Designing a nanobody against a Bacillota antibiotic acetyltransferase

A protein surface crowded with charges is an awkward thing to grip. Its lysines and carboxylates are comfortable in water, and a binder that covers them has to replace the hydrogen bonds it takes away. The site here, on an antibiotic acetyltransferase from Bacillota, posed that problem: a lysine-rich helix lay beside loops bearing acidic side chains, with some hydrocarbon exposed among them.

The target sequence: MKWRKINKHNDTFYVNITDFNCVSVGKGTYGPIDVLINVDKYKLNIGNYCSIADDVRFILSSDHPLHRISTYPFNEKIFGELGTSAVSKGDIIVHDDVWIGTRSIILSGVEIGQGAVIAAGSIVTKDVPPYAIVAGIPAKIVKYRFSEDLIKELLKIDFSKIDDDLIKENKVLFNENIESVIQIKKIQNRWEWTAK

The starting nanobody: QVQLVETGGGLVQPGGSLRLSCTASGFRGRFPLMTWYRQAPGKQRELVAVIVAGLPIANYTDSVRGRFTISRDNTKNMVYLQMNSLKPEDTAVYYCNVRGSDSWGQGTQVTVSS

Backbone model:
């Protein structure tokens, strides 16, 4: 099954994915999807309208056990067994409207909240709250995109209910800088009106 | 598959209070948005409240702000809607949902009438 055939709803292309069933990507998301996975147990879920830059890598299951006599994968390299030494801290979940900057690495078990930004070159080792901007190695929160009141209002917007036609019909609202809750409420009213 | 069960509705006089409960299961992650919607007869569903699971971040539609409180019990997969100072216009079937899910419960009827 070809990647583009199951991903017609977005503009992603795969770089390194061994099992397409382990990766789901939402509506409108674009960019290369590069996933390091050694076993079929864990999943990468990417939401709607995400921006994935070049050279981003998602690491699902390539860790070595730290509490054995060695980190060497004796089972695979010497005993001829498949996939028994690799470990993971769990699924990776990327919520809607996330921007992941070029050359960032997302580790297993990380959840990235709606509207967050991963600055270029970051290694994300911990969860990222909604609308936070993180940067560095390891990534830390450097600020939030908006004030608390604006973030609370933005969370009322459901990107899964927004489509390209709604965006085209409301070009000005989607392109202006957000400085007040009134602007966000205008978008929300259009979404609810279209949902009728 | 997300599964949702709403309880706690009933008949109440104007000015009264009710607490709605929602058991939500089958969703993923620590930051999903949990929501309450309501649907009055002949009207479309409208958002009532939203909370980010795992964080103390919540918001409300303007008509219920200050009267309703959404909360979550992280230990029990429960979402609550405390409804105070109820008005006849709050009469509706109330639904909880997990953002991005197409699954809906049966809802719970709230009727505010003297």
């Amino acid at each position: 099954m070809k990647w583009r055939k199951i991903n017609k709803h977005n503009d992603t292309f795969y770089v390194n994915i061994t099992d397409f069933n382990c990766v789901s990507v939402g509506k409108g998301t674009y960019g290369p999807i590069d996933v390091l996975i050694n076993v079929d147990k864990y999943k990468l879920n990417i939401g709607n309208y995400c921006s994935i830059a070049d050279d981003v890598r998602f690491i699902l299951s390539s860790d070595h056990p730290l509490h054995r006599i060695s980190t060497y994968p004796f089972n695979e390299k010497i005993f001829g067994e498949l996939g028994t030494s690799a470990v993971s801290k769990g699924d990776i979940i990327v919520h809607d409207d996330v921007w992941i900057g070029t050359r960032s690495i997302i580790l297993s078990g990380v959840e990235i909240g709606q509207g967050a930004v991963i600055a270029a070159g970051s290694i994300v080792t911990k969860d990222v709250p909604p609308y936070a901007i993180v940067a560095g190695i390891p990534a830390k929160i450097v600020k939030y995109r908006f004030s608390e009141d604006l973030i609370k209002e933005l969370l009322k917007i459901d990107f899964s209910k927004i489509d390209d036609d709604l965006i085209k019909e409301n070009k000005v609202l989607f392109n202006e800088n957000i400085e007040s809750v009134i602007q966000i409420k205008k978008i929300q009213n259009r979404w609810e009106w279209t949902a009728k | 598959q997300v599964q949702l069960v709403e309880t706690g509705g009933g008949l109440v006089q104007p000015g009264g209070s009710l607490r709605l409960s929602c058991t939500a299961s089958g969703f993923r992650g620590r930051f999903p948005l949990m929501t309450w919607y309501r649907q009055a007869p002949g009207k479309q569903r409208e958002l009532v409240a939203v909370i980010v699971a795992g964080l103390p971040i919540a918001n409300y539609t303007d008509s219920v702000r200050g009267r309703f409180t959404i909360s979550r019990d992280n230990t029990k997969n429960m979402v609550y809607l405390q409804m105070n100072s109820l008005k006849p216009e709050d009469t509706a079937v109330y639904y909880c949902n997990v953002r991005g899910s197409d699954s809906w419960g049966q809802g719970t009827q709230v009727t505010v009438s003297s």

Every effect on binding described here came from a computed assessment of a modelled interface, and neither structures nor outcomes were measured. Residues are numbered sequentially along each chain, not by an antibody scheme.

In the starting model, the binder's CDR1 lay against the target loops around Glu111 and Asp127. CDR2 and the nearby framework met the target helix carrying Lys152, Leu155 and Lys156, and Arg99 of CDR3 reached the end of that helix. At each step, a script made one or more replacements in the incumbent, the best design up to that point.

Step 1. Changing isoleucine 57 to leucine in CDR2 was predicted to boost binding. Ile57 had only grazed the target's Lys152 and Leu155, whereas leucine packed against both, and the binder's Val52 picked up a contact with target Pro130. Leucine branches one carbon farther from the backbone than isoleucine, which probably put its bulk within reach of the helix. Even a lysine offers something to such a residue, since its charge sits at the end of a hydrocarbon stalk. This design became the incumbent.

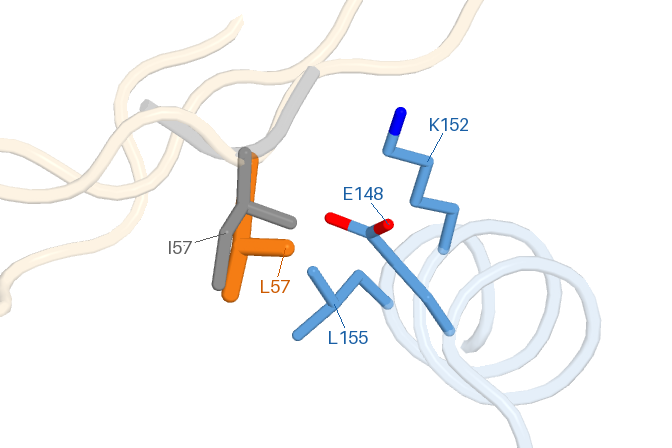
Isoleucine 57 to leucine near target Glu148, Lys152 and Leu155, with the old side chain gray, the new one orange and the target's residues blue. The close-ups each come from a single predicted structure, whose polar contacts are dashed; the text goes by what most predictions agree on, which may be fewer bonds.

Step 2. Two CDR1 replacements came together, arginine 28 to threonine and leucine 33 to isoleucine, and predicted affinity was higher. Arg28 had formed a salt bridge with the target's Asp91, while threonine merely brushed Asp91 and Ile93. Position 33 exchanged its packing on target Leu155 for packing on Gln114. An exposed salt bridge can be worth little when both partners are already well hydrated, which may be why this one could be spared. Neither replacement could be credited separately, and both were carried forward.

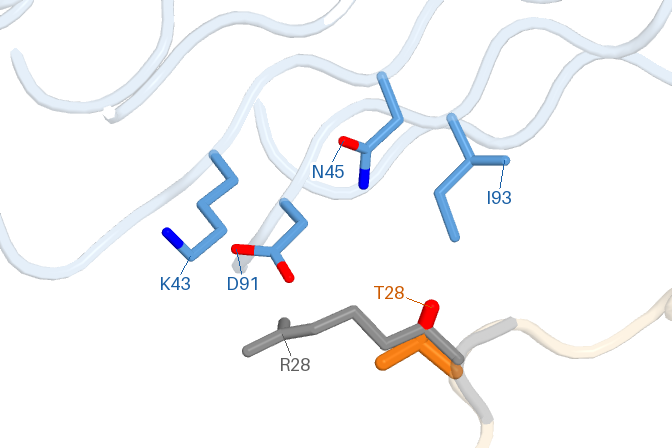
Arginine 28 to threonine, with target Lys43, Asn45, Asp91 and Ile93.

Step 3. With proline 56 to threonine and asparagine 59 to arginine, both in CDR2, the design was far less likely to bind, by the model. Pro56 had made little contact, but Asn59 had hydrogen-bonded to the target's Glu153 and the backbone of Lys152 while packing against Lys152 and Lys156. The variant could not be placed on the target reliably. A long cation between two lysines was a plausible source of trouble, though losing the proline could also have loosened the loop. The incumbent stayed.

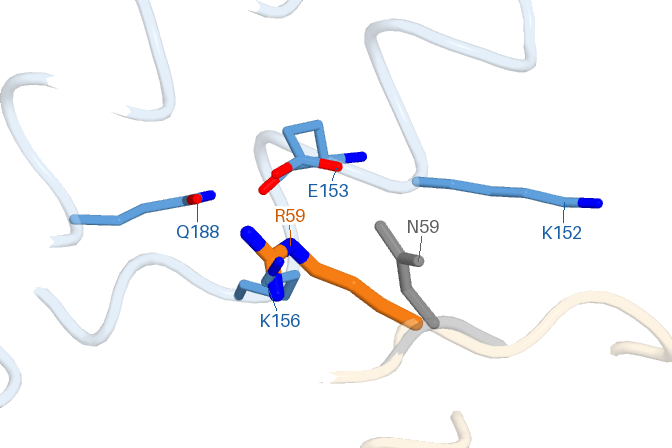
Asparagine 59 to arginine, laid onto the earlier design's pose, with target Lys152, Glu153, Lys156 and Gln188.

Step 4. Proline 32 to alanine in CDR1, paired with asparagine 59 to leucine in CDR2, was expected to reduce affinity sharply. Ala32, like the proline, hardly met the target. Leu59 still packed against target Lys152 and Lys156, but with no polar group it gave up the hydrogen bonds to Lys152 and Glu153. The binder's Arg30 and Phe31 gained packing on the target loops, while Ile33, Val50 and Val52 lost their hold on target Gln114, Lys156 and Leu155, respectively. The missing hydrogen bonds were a natural suspect, although this pair alone could not settle the matter. It was dropped.

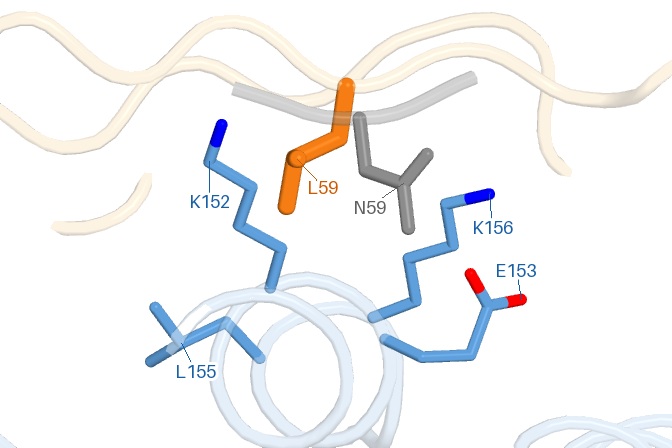
Asparagine 59 to leucine, with target Lys152, Glu153, Leu155 and Lys156.

Step 5. Asparagine 59 to glutamine was combined with arginine 99 to tyrosine in CDR3, and predicted affinity fell a long way. No dependable complex emerged. In the incumbent, Arg99 had hydrogen-bonded to the target's Gln114 and the backbone of Leu155 and Ile157, and had both packed against Asp158 and formed a salt bridge with it. A rigid, neutral ring would struggle to reproduce that arrangement. Glutamine kept the amide at position 59, but its extra carbon may have carried it past its partners. Either change could have been responsible, and neither was kept.

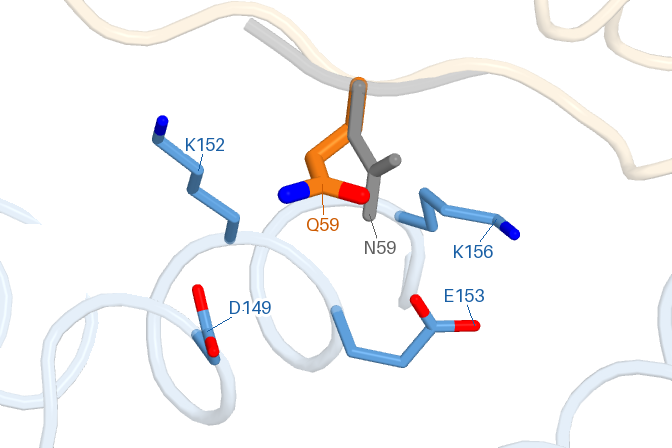
Asparagine 59 to glutamine, laid onto the earlier design's pose, with target Asp149, Lys152, Glu153 and Lys156.

Step 6. Replacing arginine 30 with lysine in CDR1 left predicted affinity essentially unchanged. Lysine preserved the salt bridge with target Asp127 and the hydrogen bond to the backbone of Gly109, and its own backbone still bonded to Glu111. Either long, positive side chain apparently suited this acidic patch. The binder's Ile33 slipped off target Gln114 at no evident cost. The incumbent retained its arginine.

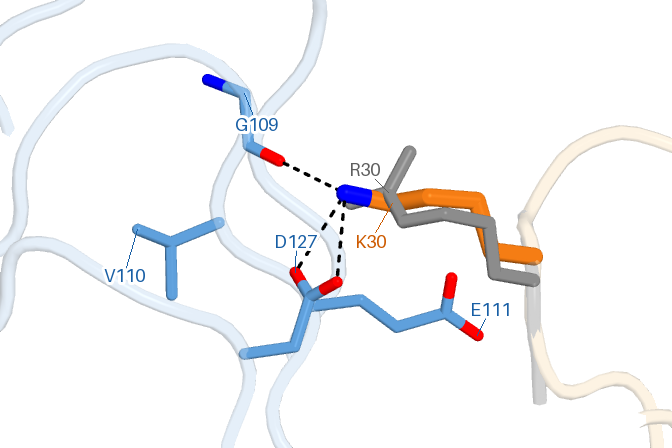
Arginine 30 to lysine, with target Gly109, Val110, Glu111 and Asp127.

Step 7. Valine 52 to leucine in CDR2 was predicted to diminish binding greatly. Valine had touched both Pro130 and Leu155 of the target, but leucine reached only Pro130. The binder's Leu55 also lost its contact with Pro130, and new packing between Leu57 and target Glu148 did not compensate. The side chain was still hydrophobic, so the likely issue was shape: one more carbon and a shifted branch seemed to rearrange a closely fitted cluster. Valine remained.

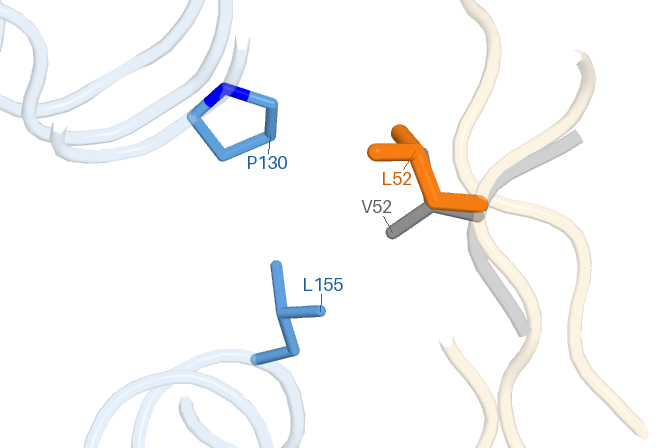
Valine 52 to leucine, with target Pro130 and Leu155.

Step 8. After alanine 58 was changed to threonine in CDR2, the design was about as likely to bind as before, by the model. Both residues made only glancing contact with target Lys152, so the added hydroxyl and methyl groups had little to work with. Packing between the binder's Val50 and target Lys156 disappeared without an apparent penalty. The replacement was not adopted.

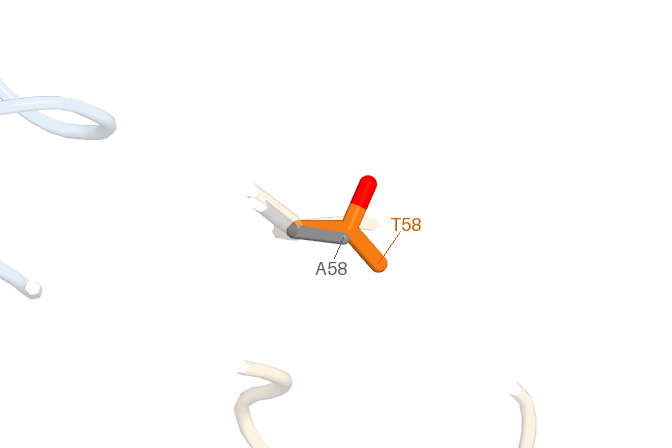
Alanine 58 to threonine, with no target residue close enough to be drawn.

Step 9. Arginine 99 to leucine, made alone, was expected to reduce affinity severely. The model found no trustworthy placement for this variant. Arginine had offered hydrogen bond donors to the target backbone at Leu155 and Ile157, and a countercharge to Asp158. Leucine could provide neither, and would presumably have covered polar groups without satisfying them. It was rejected.

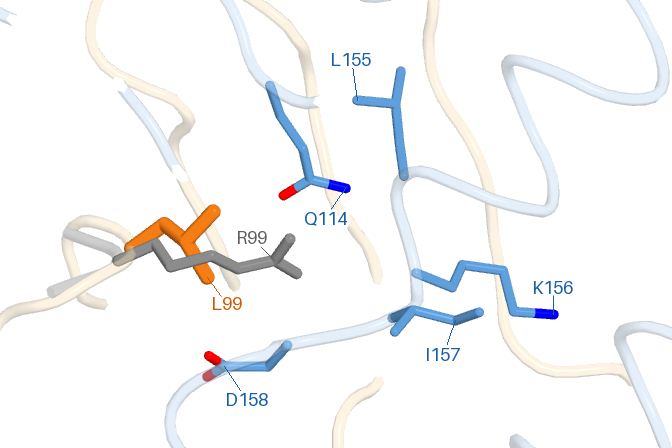
Arginine 99 to leucine, laid onto the earlier design's pose, with target Gln114, Leu155, Lys156, Ile157 and Asp158.

Step 10. Arginine 99 to glutamine made no appreciable difference to predicted affinity. Glutamine kept the hydrogen bond to the backbone of target Leu155 and the packing on Asp158, but lost the salt bridge and the bonds to Gln114 and Ile157. Meanwhile, the binder's Arg30 gained packing and a salt bridge with target Glu111, and Phe31 gained packing on Pro129. Those gains may have offset a loss, but the contrast with leucine suggested that position 99 needed a hydrogen bond donor with some reach more than it needed a charge. The incumbent stood.

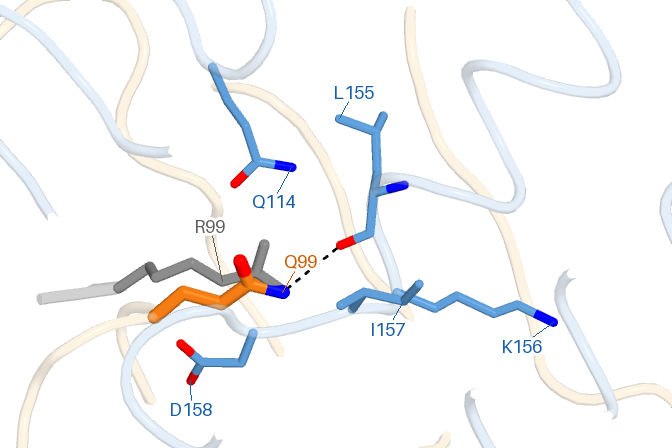
Arginine 99 to glutamine, with target Gln114, Leu155, Lys156, Ile157 and Asp158.

Step 11. Glycine 29 to valine in CDR1 and proline 56 to leucine in CDR2 together gave a much lower predicted affinity. Val29 packed on target Ile93, which glycine had only skimmed. Leu56 made no lasting contact, where proline had lightly touched Glu148 and Lys152, and Ile33 again left Gln114. These modest shifts did not explain so large a drop. Glycine permits unusual backbone angles and proline restricts them, so either replacement might have disturbed a loop. Both were discarded.

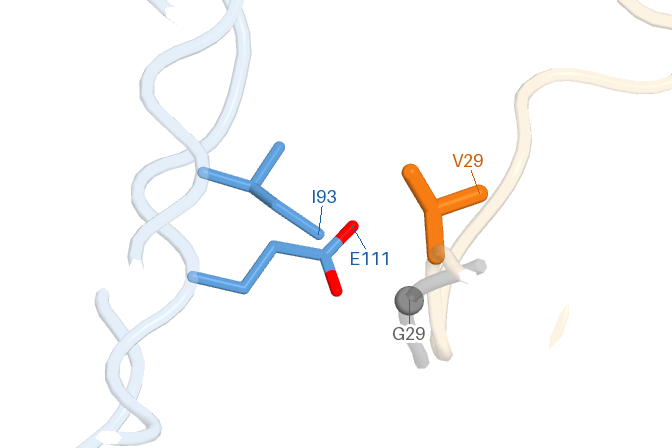
Glycine 29 to valine, with target Ile93 and Glu111.

Step 12. The model judged a design with valine 52 changed to arginine much less likely to bind. Its position on the target was too uncertain for new contacts to be read. Valine had fitted against the nonpolar Pro130 and Leu155 of the target, an unpromising place for a large, charged group. Taken with the leucine result, this suggested limited room at position 52, and the incumbent was unchanged.

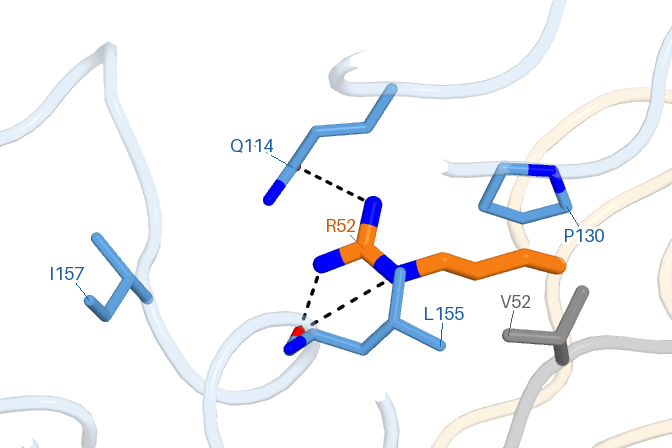
Valine 52 to arginine, with target Gln114, Pro130, Leu155 and Ile157.

Step 13. Asparagine 59 to tyrosine, together with arginine 99 to asparagine, was predicted to diminish binding drastically. Again there was no credible pose. Tyrosine put a bulky ring where a small amide had bonded to target Lys152 and Glu153, and asparagine at position 99 may have been too short to reach the Leu155 backbone as arginine and glutamine had. The two effects could not be separated, and the pair was set aside.

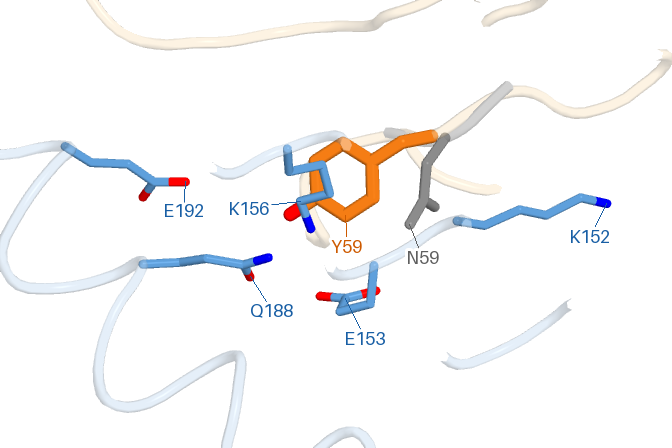
Asparagine 59 to tyrosine, laid onto the earlier design's pose, with target Lys152, Glu153, Lys156, Gln188 and Glu192.

Step 14. Predicted affinity was far lower when arginine 30 was changed to serine. The backbone hydrogen bond to target Glu111 survived, but the salt bridge with Asp127 became an ordinary hydrogen bond and the link to Gly109 vanished. The binder's Phe31 gained packing on target Val128, while Ile33 lost Gln114. Lysine had been tolerated despite that same loss at Ile33, so the likelier cause was serine's lack of length, charge or both. Arg30 stayed.

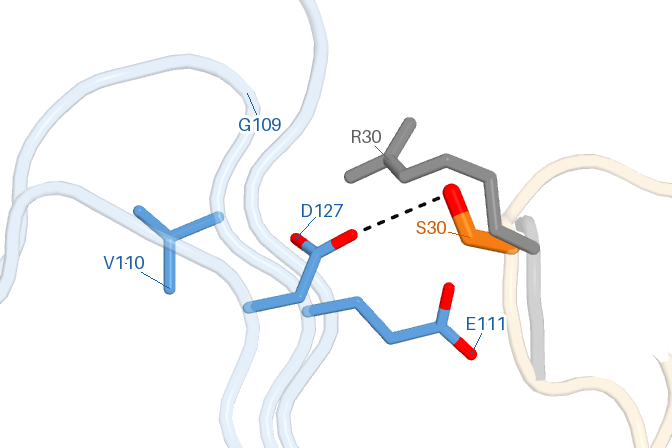
Arginine 30 to serine, with target Gly109, Val110, Glu111 and Asp127.

Step 15. Proline 32 to alanine, this time by itself, was expected to enhance affinity. Alanine only brushed target His95 and Glu111, little more than proline had done. The gains appeared next door, where the binder's Arg30 now packed on Glu111 and Phe31 added contacts with Gly113 and Val128. Removing the proline ring probably let CDR1 settle closer to the target loops. The result also pointed to Leu59 as the damaging replacement in step 4. The alanine variant became the incumbent.

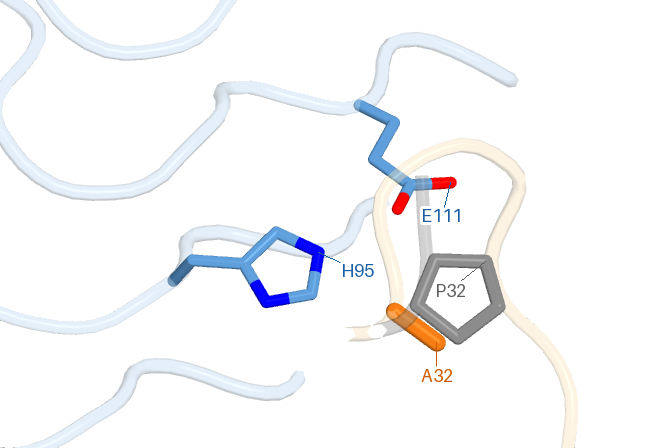
Proline 32 to alanine, with target His95 and Glu111.

Step 16. Arginine 99 to glutamine was tried on the new incumbent, and predicted affinity held about level. In this background, arginine already lacked its salt bridge with target Asp158 and its bond to Gln114. Glutamine lost the hydrogen bond to the Ile157 backbone but kept the one to Leu155, along with the packing on Asp158. This strengthened the inference that the charge was optional. Arginine was retained.

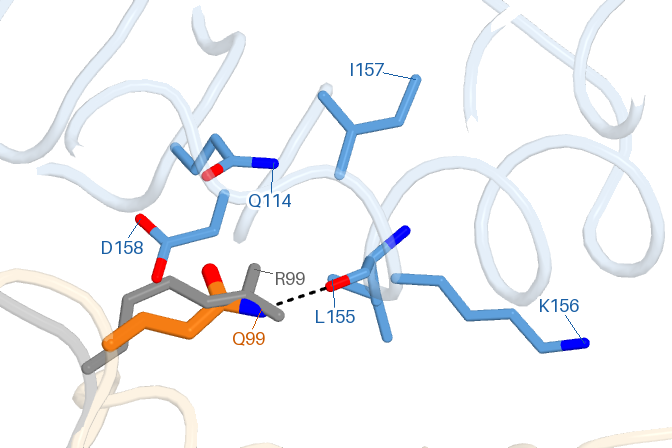
Arginine 99 to glutamine in the Ala32 design, with target Gln114, Leu155, Lys156, Ile157 and Asp158.

Step 17. Phenylalanine 31 to serine in CDR1 made the design less likely to bind, by the model. Phenylalanine had spread across the target's Glu111, Gly113, Asp127, Val128, Pro129 and Pro130. Serine kept the backbone hydrogen bond and packing with Glu111 but could not reach the rest. New contacts from the binder's Ile33 to target Leu155, and from Arg99 to Gln114, apparently did not make up for the ring's broad surface. The replacement was not kept.

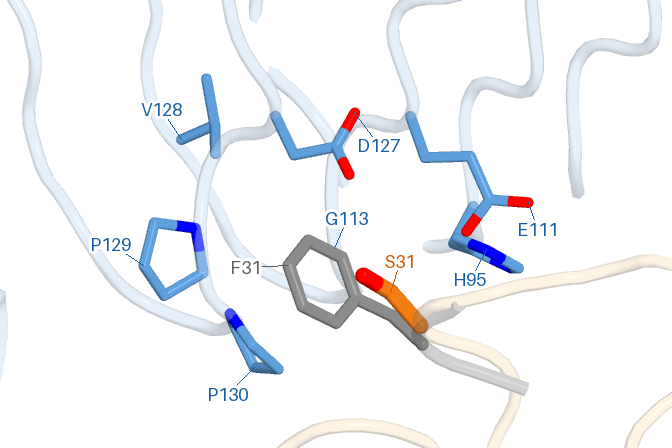
Phenylalanine 31 to serine, with target His95, Glu111, Gly113, Asp127, Val128, Pro129 and Pro130.

The best design overall was the one from step 15, which carried Thr28, Ala32, Ile33 and Leu57. Its predicted affinity was far higher than that of the starting nanobody, and its interface was modelled with confidence.

The final sequence: QVQLVETGGGLVQPGGSLRLSCTASGFTGRFAIMTWYRQAPGKQRELVAVIVAGLPLANYTDSVRGRFTISRDNTKNMVYLQMNSLKPEDTAVYYCNVRGSDSWGQGTQVTVSS

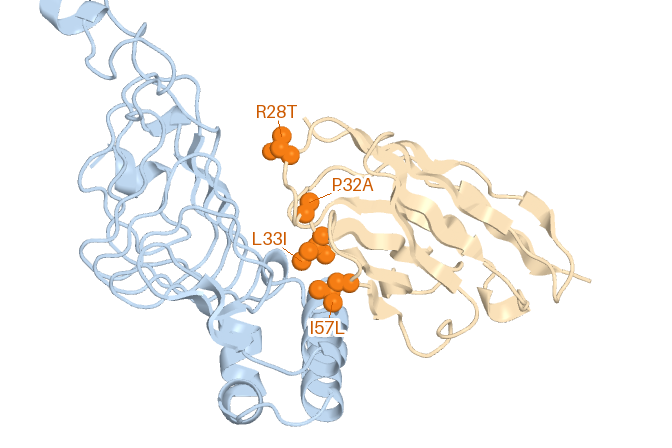
The whole final complex, with the target pale blue, the binder pale orange and the side chains that differ from the start shown as orange spheres.

Against this target's acidic loops, the predictions favored a long cation, arginine or lysine, at binder position 30 to meet Asp127 and the Gly109 backbone. Beside it, they favored the broad ring of Phe31, with alanine in place of proline at position 32. Against the target's Leu155, Pro130 and the stalk of Lys152, they favored hydrocarbon of the appropriate shape: compact valine at binder position 52 and leucine at 57.

Along the helix, the model preferred polar partners. Binder position 99 was best served by a long hydrogen bond donor, arginine or glutamine, directed at the target's Leu155 backbone. Asn59, bonded to target Lys152 and Glu153, looked worth preserving, although it was only ever replaced alongside another residue. The framework added untested contacts, including Tyr37 with target Lys161, Leu47 and Tyr60 with Lys156, and Asp62 with Lys185.

The predictions argued against shrinking binder positions 30 or 31 to serine, enlarging position 52, or putting leucine where positions 59 and 99 had made hydrogen bonds. Less certainly, they advised leaving Gly29 and Pro56 alone, since the shape of a loop may matter even where its residues hardly meet the target.